Q: A tryptophan sits in a loop of the target, a leucine-rich repeat-containing protein from the grass family. The binder is a nanobody, numbered sequentially along its chain.

Target: MVSLHFLHLSHNMFYGHIPIKITNLKNLHYFSLAANNISGAIPRSLSNLKMMIAKHPTTLEIDWFQAYTDVVDGSLGAIFSVVMKHQEHQYGDSILDVVGIDLSLNSLTGGIPDEITSLKRLLSLNLSWNQLSGEIVEKIGAMNSLESLDLSQNKFSGEIPPSLADLTYLSYLDLSYNNLTGRIPQGSQLDTLYAENPHIYDGNNGLYGPPLQRNCFG

Starting binder: EVQLVESGGGLVQPGGSLRLSCTTSTSISDIEVMGWYRQAPGKQRELVASILITGRLMYADSMKGRFTISRDNARNTVFLEMNNLTTEDTAVYYCNAQWFKPFFRSPRYWGQGTQVTVSS

This is the structural model for those sequences.
């Protein structure tokens, strides 16, 4: 039985693909694989992380695992075998409220699985600095707990979904340096985010309309 | 809180070379992404090159082969070597640092910029 709530493997030399077996971590509500050499696609099985879909009756114990380059070097599959055997616990009040996925600073490719929208409790999603492509999930607005969304520095294409304006708790957004096109959706939430960070749409030559001063395309 | 100071810009003839430097107020070994961007008059700011904490180098397609990014962790300095310059390379060049804070935010810090002018 794996009771791990937090998995922090960032800033290491891990390589390979994200294992489908990550859903065997049934209590997982936060993990970071940021700043590694991870490749391949984001597995659709991430949508099955039950603690990111709905809140379960709370236990007061939290198990977590953290590794750094100085300690572990190797394939991500091998370290997951170590994580699956891990049995450790530690208390922390702020940790109990965090629901997030950080896959930034890797070599991930392919698109965001549409199934990611099932993660209704997700507060933070960082996919920046990868080679992800395809369109932003049309129903992104269904992830109505999101507070932070960073999709910057990828190859995302197509239009920004109008449902993005439905993310009323969103306090951080970065869509910069992609291949996005079309008119920026209207909405008071998006206007507030732009006022706080006027760079969120930078580096997308095909975007136009308010708040940008571009109103035509070739 | 992070201060970035660019230097090495100036006037150069077509075909010439320049080396830009960016010195940080904190250790660059802890910064997730260091990079160079540029903005020509009337154009959007664009990525030129980045060096990730993993050691991976990234270049905009148009700069590949002519520009080289590197770093000296001991001197907290990131360099951009620009070769075979053309008038299209005339722009203000900005150093950027991105530090991933836990959980929710990925702040970006910008320098003041250094002017590069390529003209005969």
């Amino acid at each position: 039985m794996v009771s791990l709530h937090f998995l922090h493997l960032s800033h290491n030399m891990f390589y390979g693909h994200i294992p489908i077996k990550i859903t065997n971590l049934k209590n997982l509500h936060y993990f970071s694989l940021a700043a590694n050499n991870i490749s391949g696609a984001i597995p659709r099985s991430l949508s099955n992380l039950k603690m990111m879909i709905a809140k379960h009756p709370t236990t007061l114990e939290i198990d977590w695992f953290q590794a750094y380059t100085d300690v572990v070097d190797g394939s991500l599959g091998a370290i997951f075998s170590v994580v699956m055997k891990h049995q450790e616990h530690q208390y922390g009040d702020s940790i109990l409220d965090v629901v997030g996925i950080d896959l930034s600073l890797n070599s991930l490719t392919g698109g965001i699985p549409d199934e990611i929208t099932s993660l209704k409790r997700l507060l933070s999603l960082n996919l920046s600095w990868n080679q992800l492509s395809g369109e932003i999930v049309e129903k992104i607005g269904a992830m109505n707990s999101l507070e932070s969304l960073d999709l910057s520095q990828n190859k995302f294409s197509g239009e920004i979904p109008p449902s993005l304006a439905d993310l009323t708790y969103l306090s951080y957004l970065d869509l910069s340096y992609n291949n996005l096109t079309g008119r920026i959706p209207q909405g008071s939430q998006l206007d507030t985010l732009y006022a706080e960070n006027p760079h969120i749409y930078d580096g997308n030559n095909g975007l136009y309309g308010p708040p940008l001063q571009r109103n035509c395309f070739g | 809180e992070v201060q970035l100071v660019e230097s090495g810009g100036g006037l150069v003839q077509p075909g010439g070379s320049l080396r830009l430097s960016c010195t940080t107020s904190t250790s660059i070994s802890d910064i997730e992404v260091m990079g160079w961007y540029r903005q020509a008059p009337g154009k959007q700011r664009e990525l030129v090159a980045s060096i990730l904490i993993t050691g991976r180098l990234m270049y905009a397609d148009s700069m590949k082969g002519r520009f080289t990014i590197s770093r000296d962790n001991a001197r907290n300095t990131v360099f951009l070597e620009m070769n075979n310059l053309t008038t299209e390379d005339t722009a203000v060049y900005y150093c950027n640092a991105q530090w991933f804070k836990p959980f929710f935010r990925s702040p970006r810090y910008w320098g003041q910029g250094t002017q590069v002018t390529v003209s005969s």

Where does that tryptophan fit in?

A: It is the target's Trp129, and the binder's Val33, Ser50, Leu52 and Met58 start out against it. All structures and binding effects here are computed predictions rather than experimental measurements. Each design mutates the parent, meaning the best binder so far.

Q: Is p.Met58Val bad news for predicted binding?

A: No, it's good news, and this design becomes the parent. Both side chains at this CDR2 position rest against the target's Trp129. The shorter, stiffer valine may make that contact with less flexibility to give up.

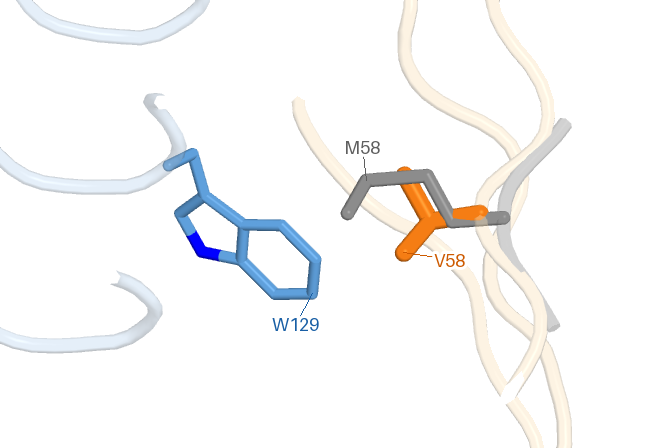
The p.Met58Val mutation beside Trp129, with the old side chain gray, the new one orange and target residues blue. The close-ups each come from a single predicted structure, whose polar contacts are dashed; a bond that most other predictions lack is treated as absent in the text.

Q: How does predicted binding shift, if at all, with p.Phe104Tyr?

A: It doesn't shift appreciably, so the parent stays. In CDR3, Phe104 lies against the target's Val98 and hydrogen-bonds through its backbone to Ser148. Tyrosine keeps no stable contact, suggesting that these interactions contribute little in this parent.

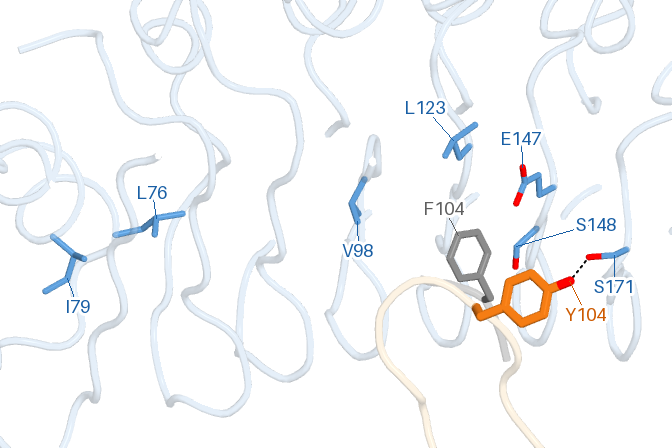
The p.Phe104Tyr mutation near the target's Val98, Glu147 and Ser148.

Q: Characterise the predicted outcome of p.Ser50Ala/p.Phe104Leu.

A: Essentially unchanged binding, and neither mutation is kept. In CDR2, alanine meets the target's Trp129 as serine does, so the hydroxyl seems dispensable. Leucine at 104, like tyrosine, gives up the contacts with the target's Val98 and Ser148.

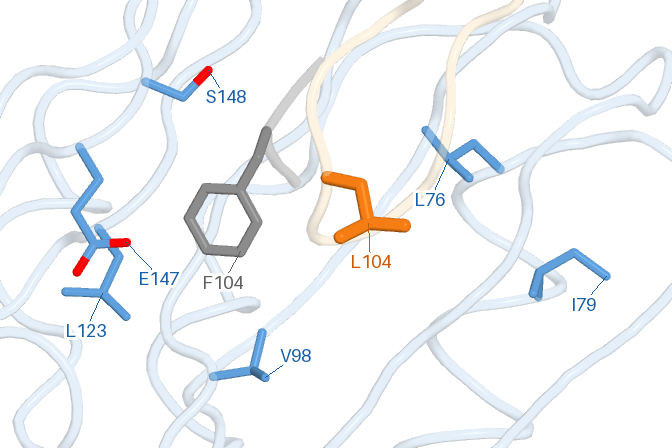
The p.Phe104Leu mutation near the target's Val98, Leu123 and Ser148.

Q: Does p.Phe103Leu retain less predicted affinity than the parent?

A: No, it retains about the same, and the parent stands. Either side chain at this CDR3 position nestles against the target's Tyr30 and Val98. Hydrophobic bulk appears sufficient here, without an aromatic ring.

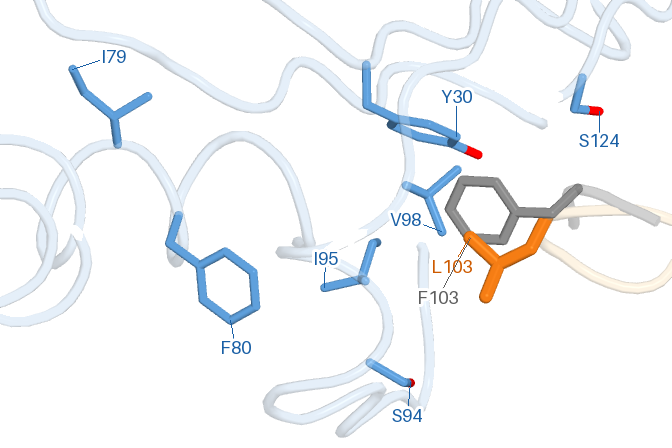
The p.Phe103Leu mutation among the target's Tyr30, Ile95 and Val98.

Q: Explain briefly how p.Gln98Trp changes modelled binding.

A: It erodes binding and is dropped. The binder's Gln98, in CDR3, hydrogen-bonds to the target's Trp129, whereas tryptophan only grazes the target's Ser128. Binder Glu32 gains packing against target His11, but binder Phe100 leaves target Ser104 and Leu105. The large ring may be displacing its own loop.

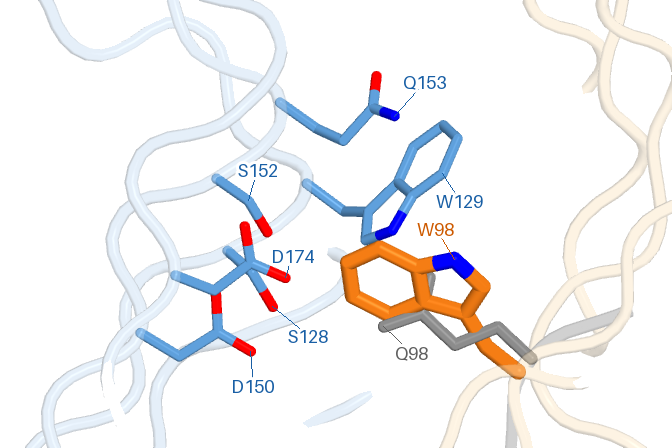
The p.Gln98Trp mutation near the target's Ser128, Trp129 and Asp150.

Q: Is p.Val33Ile/p.Thr54Ala bad news in the predictions?

A: Yes, it's bad news, so the parent stays. Isoleucine in CDR1 keeps the target's Trp129 and also reaches Leu105. In CDR2, however, alanine loses threonine's contacts with target Ala35 and Asn36, and binder Ile53 comes off target His11. Those losses could outweigh the gain, though neither mutation is tested alone.

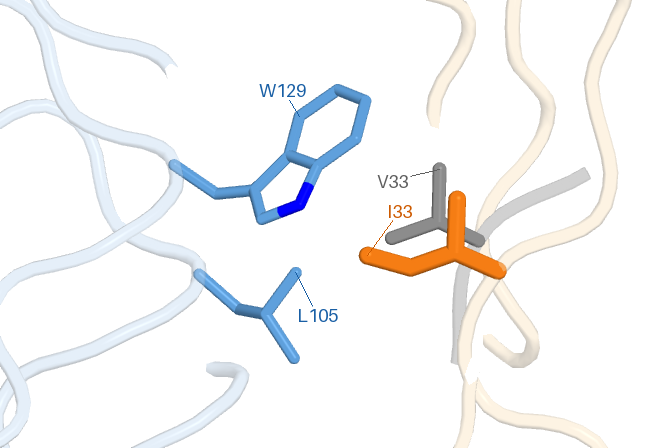
The p.Val33Ile mutation beside the target's Leu105 and Trp129.

Q: Does computed binding shift with p.Leu52Ile?

A: It doesn't shift to speak of, and leucine stays. This CDR2 leucine spans the target's Leu105 and Trp129, while isoleucine touches only Leu105. An equally large hydrophobic side chain seems an adequate substitute.

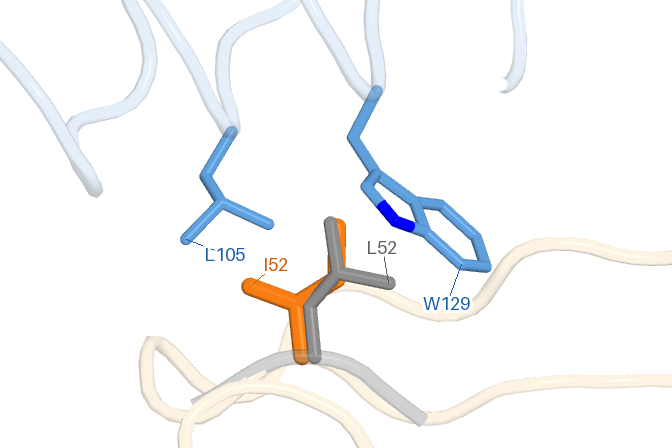
The p.Leu52Ile mutation beside the target's Leu105 and Trp129.

Q: What is the predicted outcome of p.Arg108Tyr?

A: Roughly unchanged binding, with no change of parent. Arg108, in CDR3, forms a salt bridge with the target's Asp174 and a hydrogen bond to Ser152. Tyrosine makes no lasting contact. Perhaps these polar pairings gain little over their interactions with water.

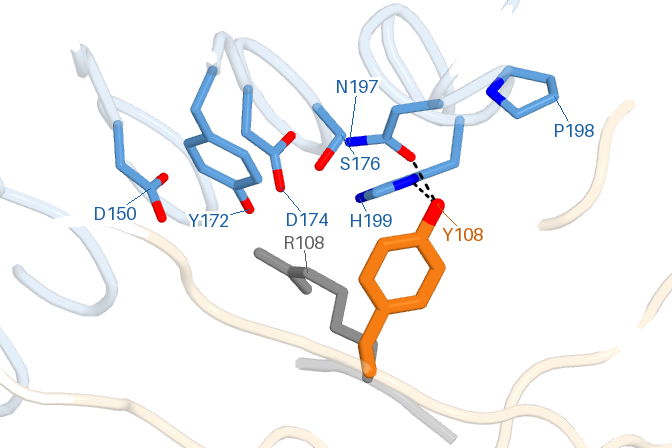
The p.Arg108Tyr mutation near the target's Tyr172, Asp174 and His199.

Q: Is p.Gln98Met expected to retain less affinity than the parent?

A: Yes, it retains less and is set aside. Methionine is close to glutamine in size, but it only leans on the target's Trp129 where the amide forms a hydrogen bond. Together with the tryptophan result, this suggests that a modestly sized polar group suits the position.

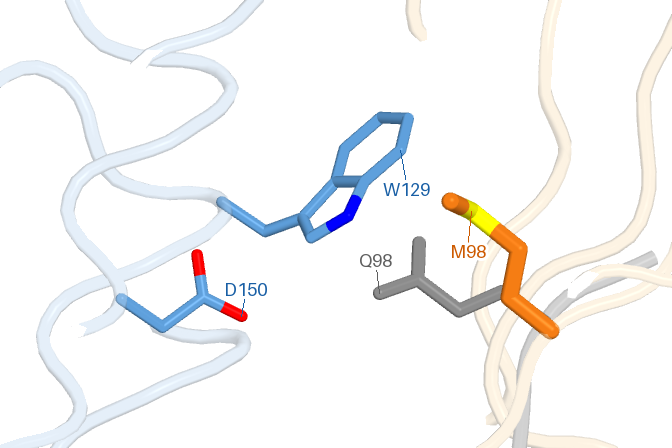
The p.Gln98Met mutation near the target's Trp129 and Asp150.

Q: What does p.Val58Tyr do to predicted binding?

A: It erodes binding, so valine stays. Tyrosine still lies against the target's Trp129, and binder Glu32 gains packing on target His11, so the contacts don't explain the loss. Since valine also outperforms methionine, a compact side chain may simply fit best.

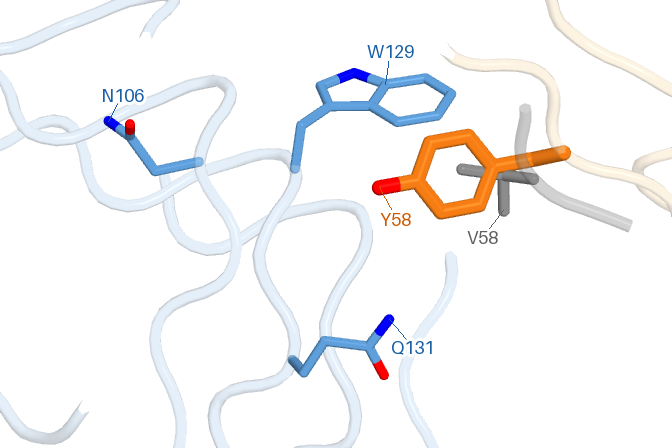
The p.Val58Tyr mutation near the target's Asn106, Trp129 and Gln131.

Q: Is p.Ser50Asp/p.Phe100Leu bad news for modelled binding?

A: Yes, very bad news, and both are discarded. The binder can no longer be placed on the target with confidence. In the parent, Ser50 touches the target's Trp129, and Phe100 in CDR3 covers target Ser104, Leu105, Ser128 and Trp129. Burying a charge beside the tryptophan could be costly, as could losing the broad ring, but their effects can't be separated.

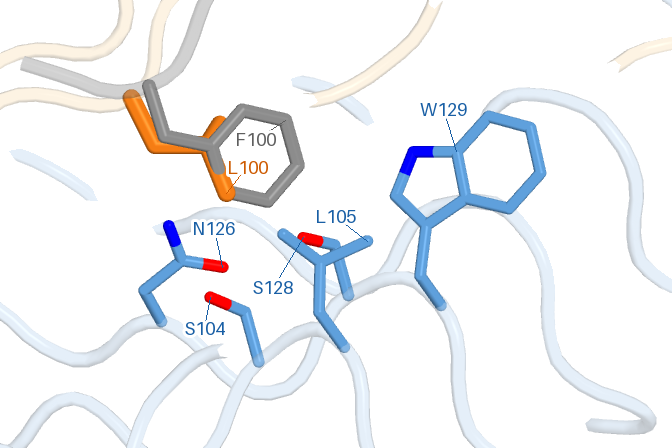
The p.Phe100Leu mutation with the target's Ser104, Leu105, Ser128 and Trp129.

Q: Which way, if any, does predicted binding shift with p.Glu32Asp/p.Ser106Gly?

A: It shifts upward, making this the new parent. In CDR1, the shorter aspartate keeps the hydrogen bond to the target's His11 and the contact with Leu105, and also packs against His11. In CDR3, Ser106 only brushes target Asn126, Asp150 and Tyr172, and glycine has no stable contact. A snugger acid or a freer backbone might help, even though binder Gln98 loses its hydrogen bond to target Trp129.

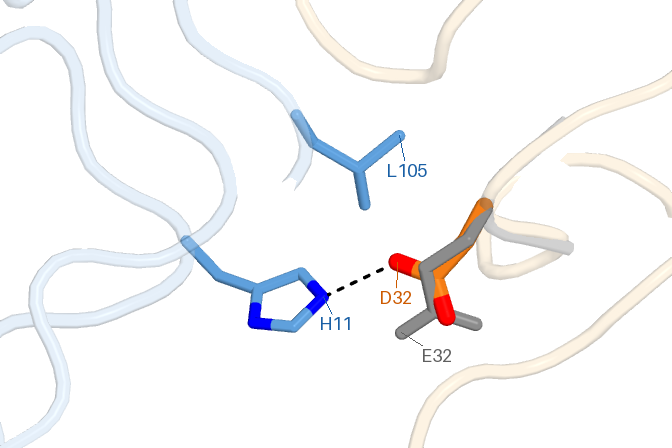
The p.Glu32Asp mutation beside the target's His11 and Leu105.

Q: Characterise the computed outcome of p.Leu52Val/p.Phe103Glu.

A: Impaired binding, so the parent stands. Valine preserves the contacts with the target's Leu105 and Trp129. Phe103 sits among target Phe6, Tyr30, Ile95 and Val98, whereas glutamate just skims Tyr30. Binder Arg105 gains a hydrogen bond to target Tyr172. A charge facing a hydrophobic patch is the likelier problem, though it isn't isolated.

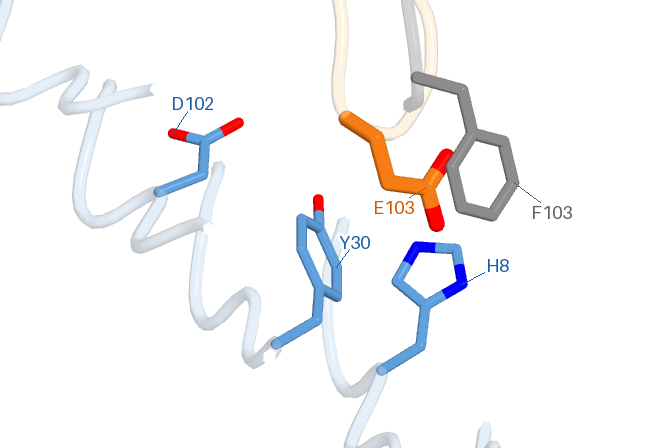
The p.Phe103Glu mutation near the target's His8, Tyr30 and Asp102, with the old binder laid onto the new pose.

Q: Does p.Leu52Gly/p.Arg108Asn retain less predicted affinity than the parent?

A: Yes, far less, and it is dropped. No reliable binding arrangement emerges. Glycine removes the side chain spanning the target's Leu105 and Trp129, and asparagine cannot form the salt bridge to target Asp174. Tyrosine at 108 is tolerated in an earlier parent, so suspicion falls more on the glycine.

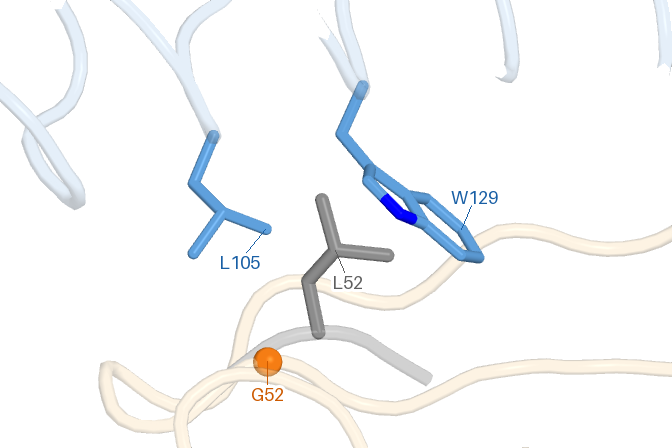
The p.Leu52Gly mutation with the target's Leu105 and Trp129.

Q: Explain how p.Lys101Asp/p.Pro107Ile changes predicted binding.

A: It boosts binding, and this design becomes the parent. Neither CDR3 position holds a steady target contact before or after, but their neighbours change. The backbones of binder Pro102 and Phe103 gain hydrogen bonds to target Tyr30 and Ser124 respectively, and binder Gln98 regains its bond to target Trp129. Meanwhile, binder Phe100 leaves target Ser104 and binder Phe103 leaves target Tyr30. Reversing the charge, removing proline's constraint, or both may let the loop settle differently.

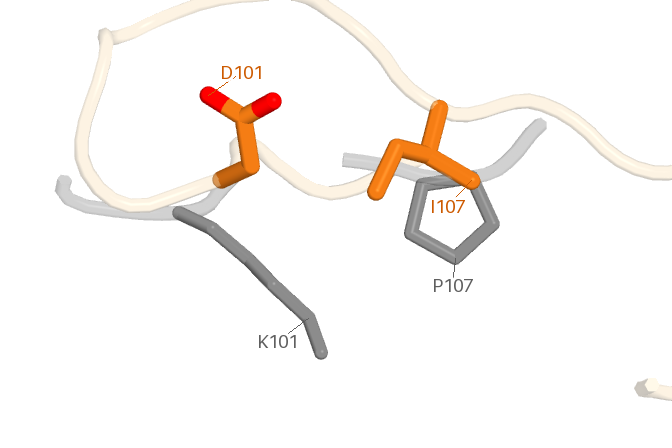
The p.Lys101Asp/p.Pro107Ile mutations, with no target residue close enough to be drawn.

Q: Is p.Asp32Pro/p.Phe104Tyr bad news for expected binding?

A: Yes, very bad news, and the parent stays. Proline loses the hydrogen bond to the target's His11 and hardly reaches Leu105. Phe104 in this parent lies across the target's strands at Tyr30, Gly100, Ile101, Asp102, Ser124 and Asn126, with a backbone bond to Asn126. Tyrosine keeps only Ser124 and bonds through its backbone to target Ser148 instead.

Binder Pro102 and Phe103 also lose their backbone bonds, although Arg108 gains target His199. The hydroxyl tolerated earlier may not fit this closer packing, but proline could also be responsible.

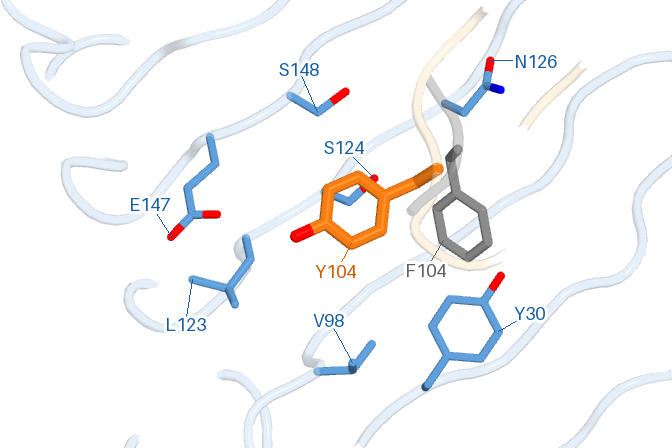
The p.Phe104Tyr mutation near the target's Tyr30, Ser124, Asn126 and Ser148.

Q: How does modelled binding shift with p.Leu52Gly/p.Phe103His?

A: It shifts sharply downward, and neither is kept. Glycine abandons the target's Leu105 and Trp129. The more polar histidine keeps the backbone bond to target Ser124 but loses Ile95 and Val98. Binder Val33, Leu47 and Thr54 pick up target Leu105, Trp129 and Met13 respectively, while Thr54 loses target Asn36 and Pro102 its bond to target Tyr30. Thinning both hydrophobic patches plausibly explains the drop.

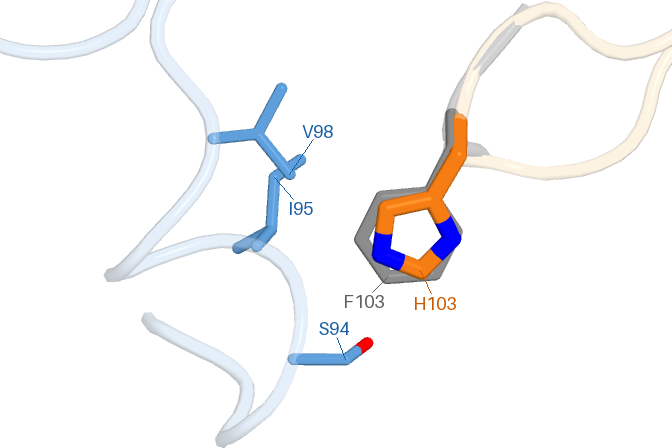
The p.Phe103His mutation beside the target's Ser94, Ile95 and Val98.

Q: Characterise the predicted outcome of p.Asp32Tyr/p.Arg108His.

A: About unchanged binding, so the parent stands. Tyrosine still touches the target's Leu105 but loses the hydrogen bond to His11. Histidine only grazes target Tyr172 and Asp174, giving up arginine's hydrogen bond and salt bridge. The binder's framework Arg45 gains target His199, and its Phe104 trades target Ser124 for Ser32. Either the lost polar contacts matter little or the new packing compensates.

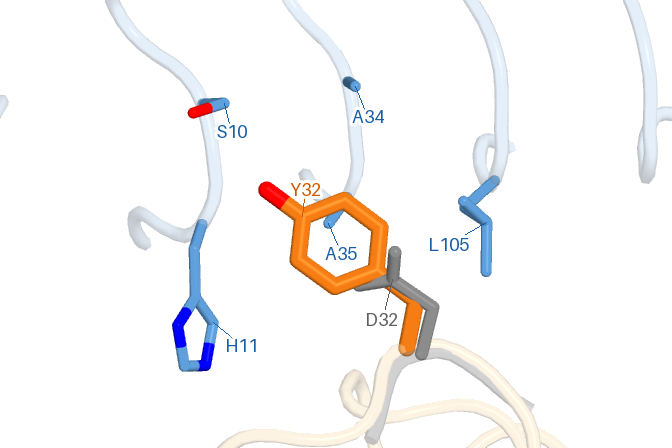
The p.Asp32Tyr mutation near the target's His11, Ala35 and Leu105.

Q: Which design comes out best overall?

A: The one carrying p.Glu32Asp/p.Met58Val/p.Lys101Asp/p.Ser106Gly/p.Pro107Ile. It is predicted to bind far better than the starting binder, with a confidently modelled interface.

Final binder: EVQLVESGGGLVQPGGSLRLSCTTSTSISDIDVMGWYRQAPGKQRELVASILITGRLVYADSMKGRFTISRDNARNTVFLEMNNLTTEDTAVYYCNAQWFDPFFRGIRYWGQGTQVTVSS

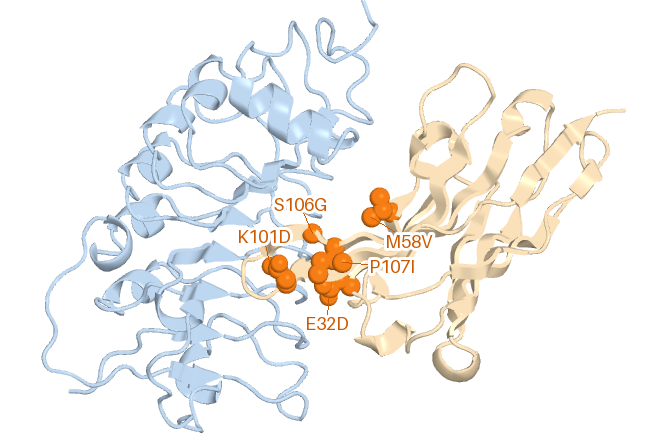
The whole final complex, with the target pale blue, the binder pale orange and side chains that differ from the start as orange spheres.

Q: What does this target want from a binder?

A: The predictions favor close, largely hydrophobic packing around the target's Trp129 and Leu105. On the binder, that means valine at 33 and 58, a small neutral residue at 50, leucine or isoleucine at 52 and phenylalanine at 100, with glutamine at 98 offering a hydrogen bond. Thr54 holds the edge at target Ala35 and Asn36.

In CDR3, they favor a large hydrophobic residue at 103, facing target Ile95 and Val98, and phenylalanine at 104 across the strands. The pair Asp101 and Ile107 seems to help indirectly, through loop shape. Asp32 with Gly106 is also favored, although neither the bond from 32 to target His11 nor the salt bridge from 108 to target Asp174 appears essential.

The predictions argue against tryptophan or methionine at 98 and tyrosine at 58. With less certainty, because these come only in pairs, they also argue against glycine at 52, aspartate at 50, leucine at 100, glutamate or histidine at 103, proline at 32, alanine at 54, and tyrosine at 104 once that position lies against the strands.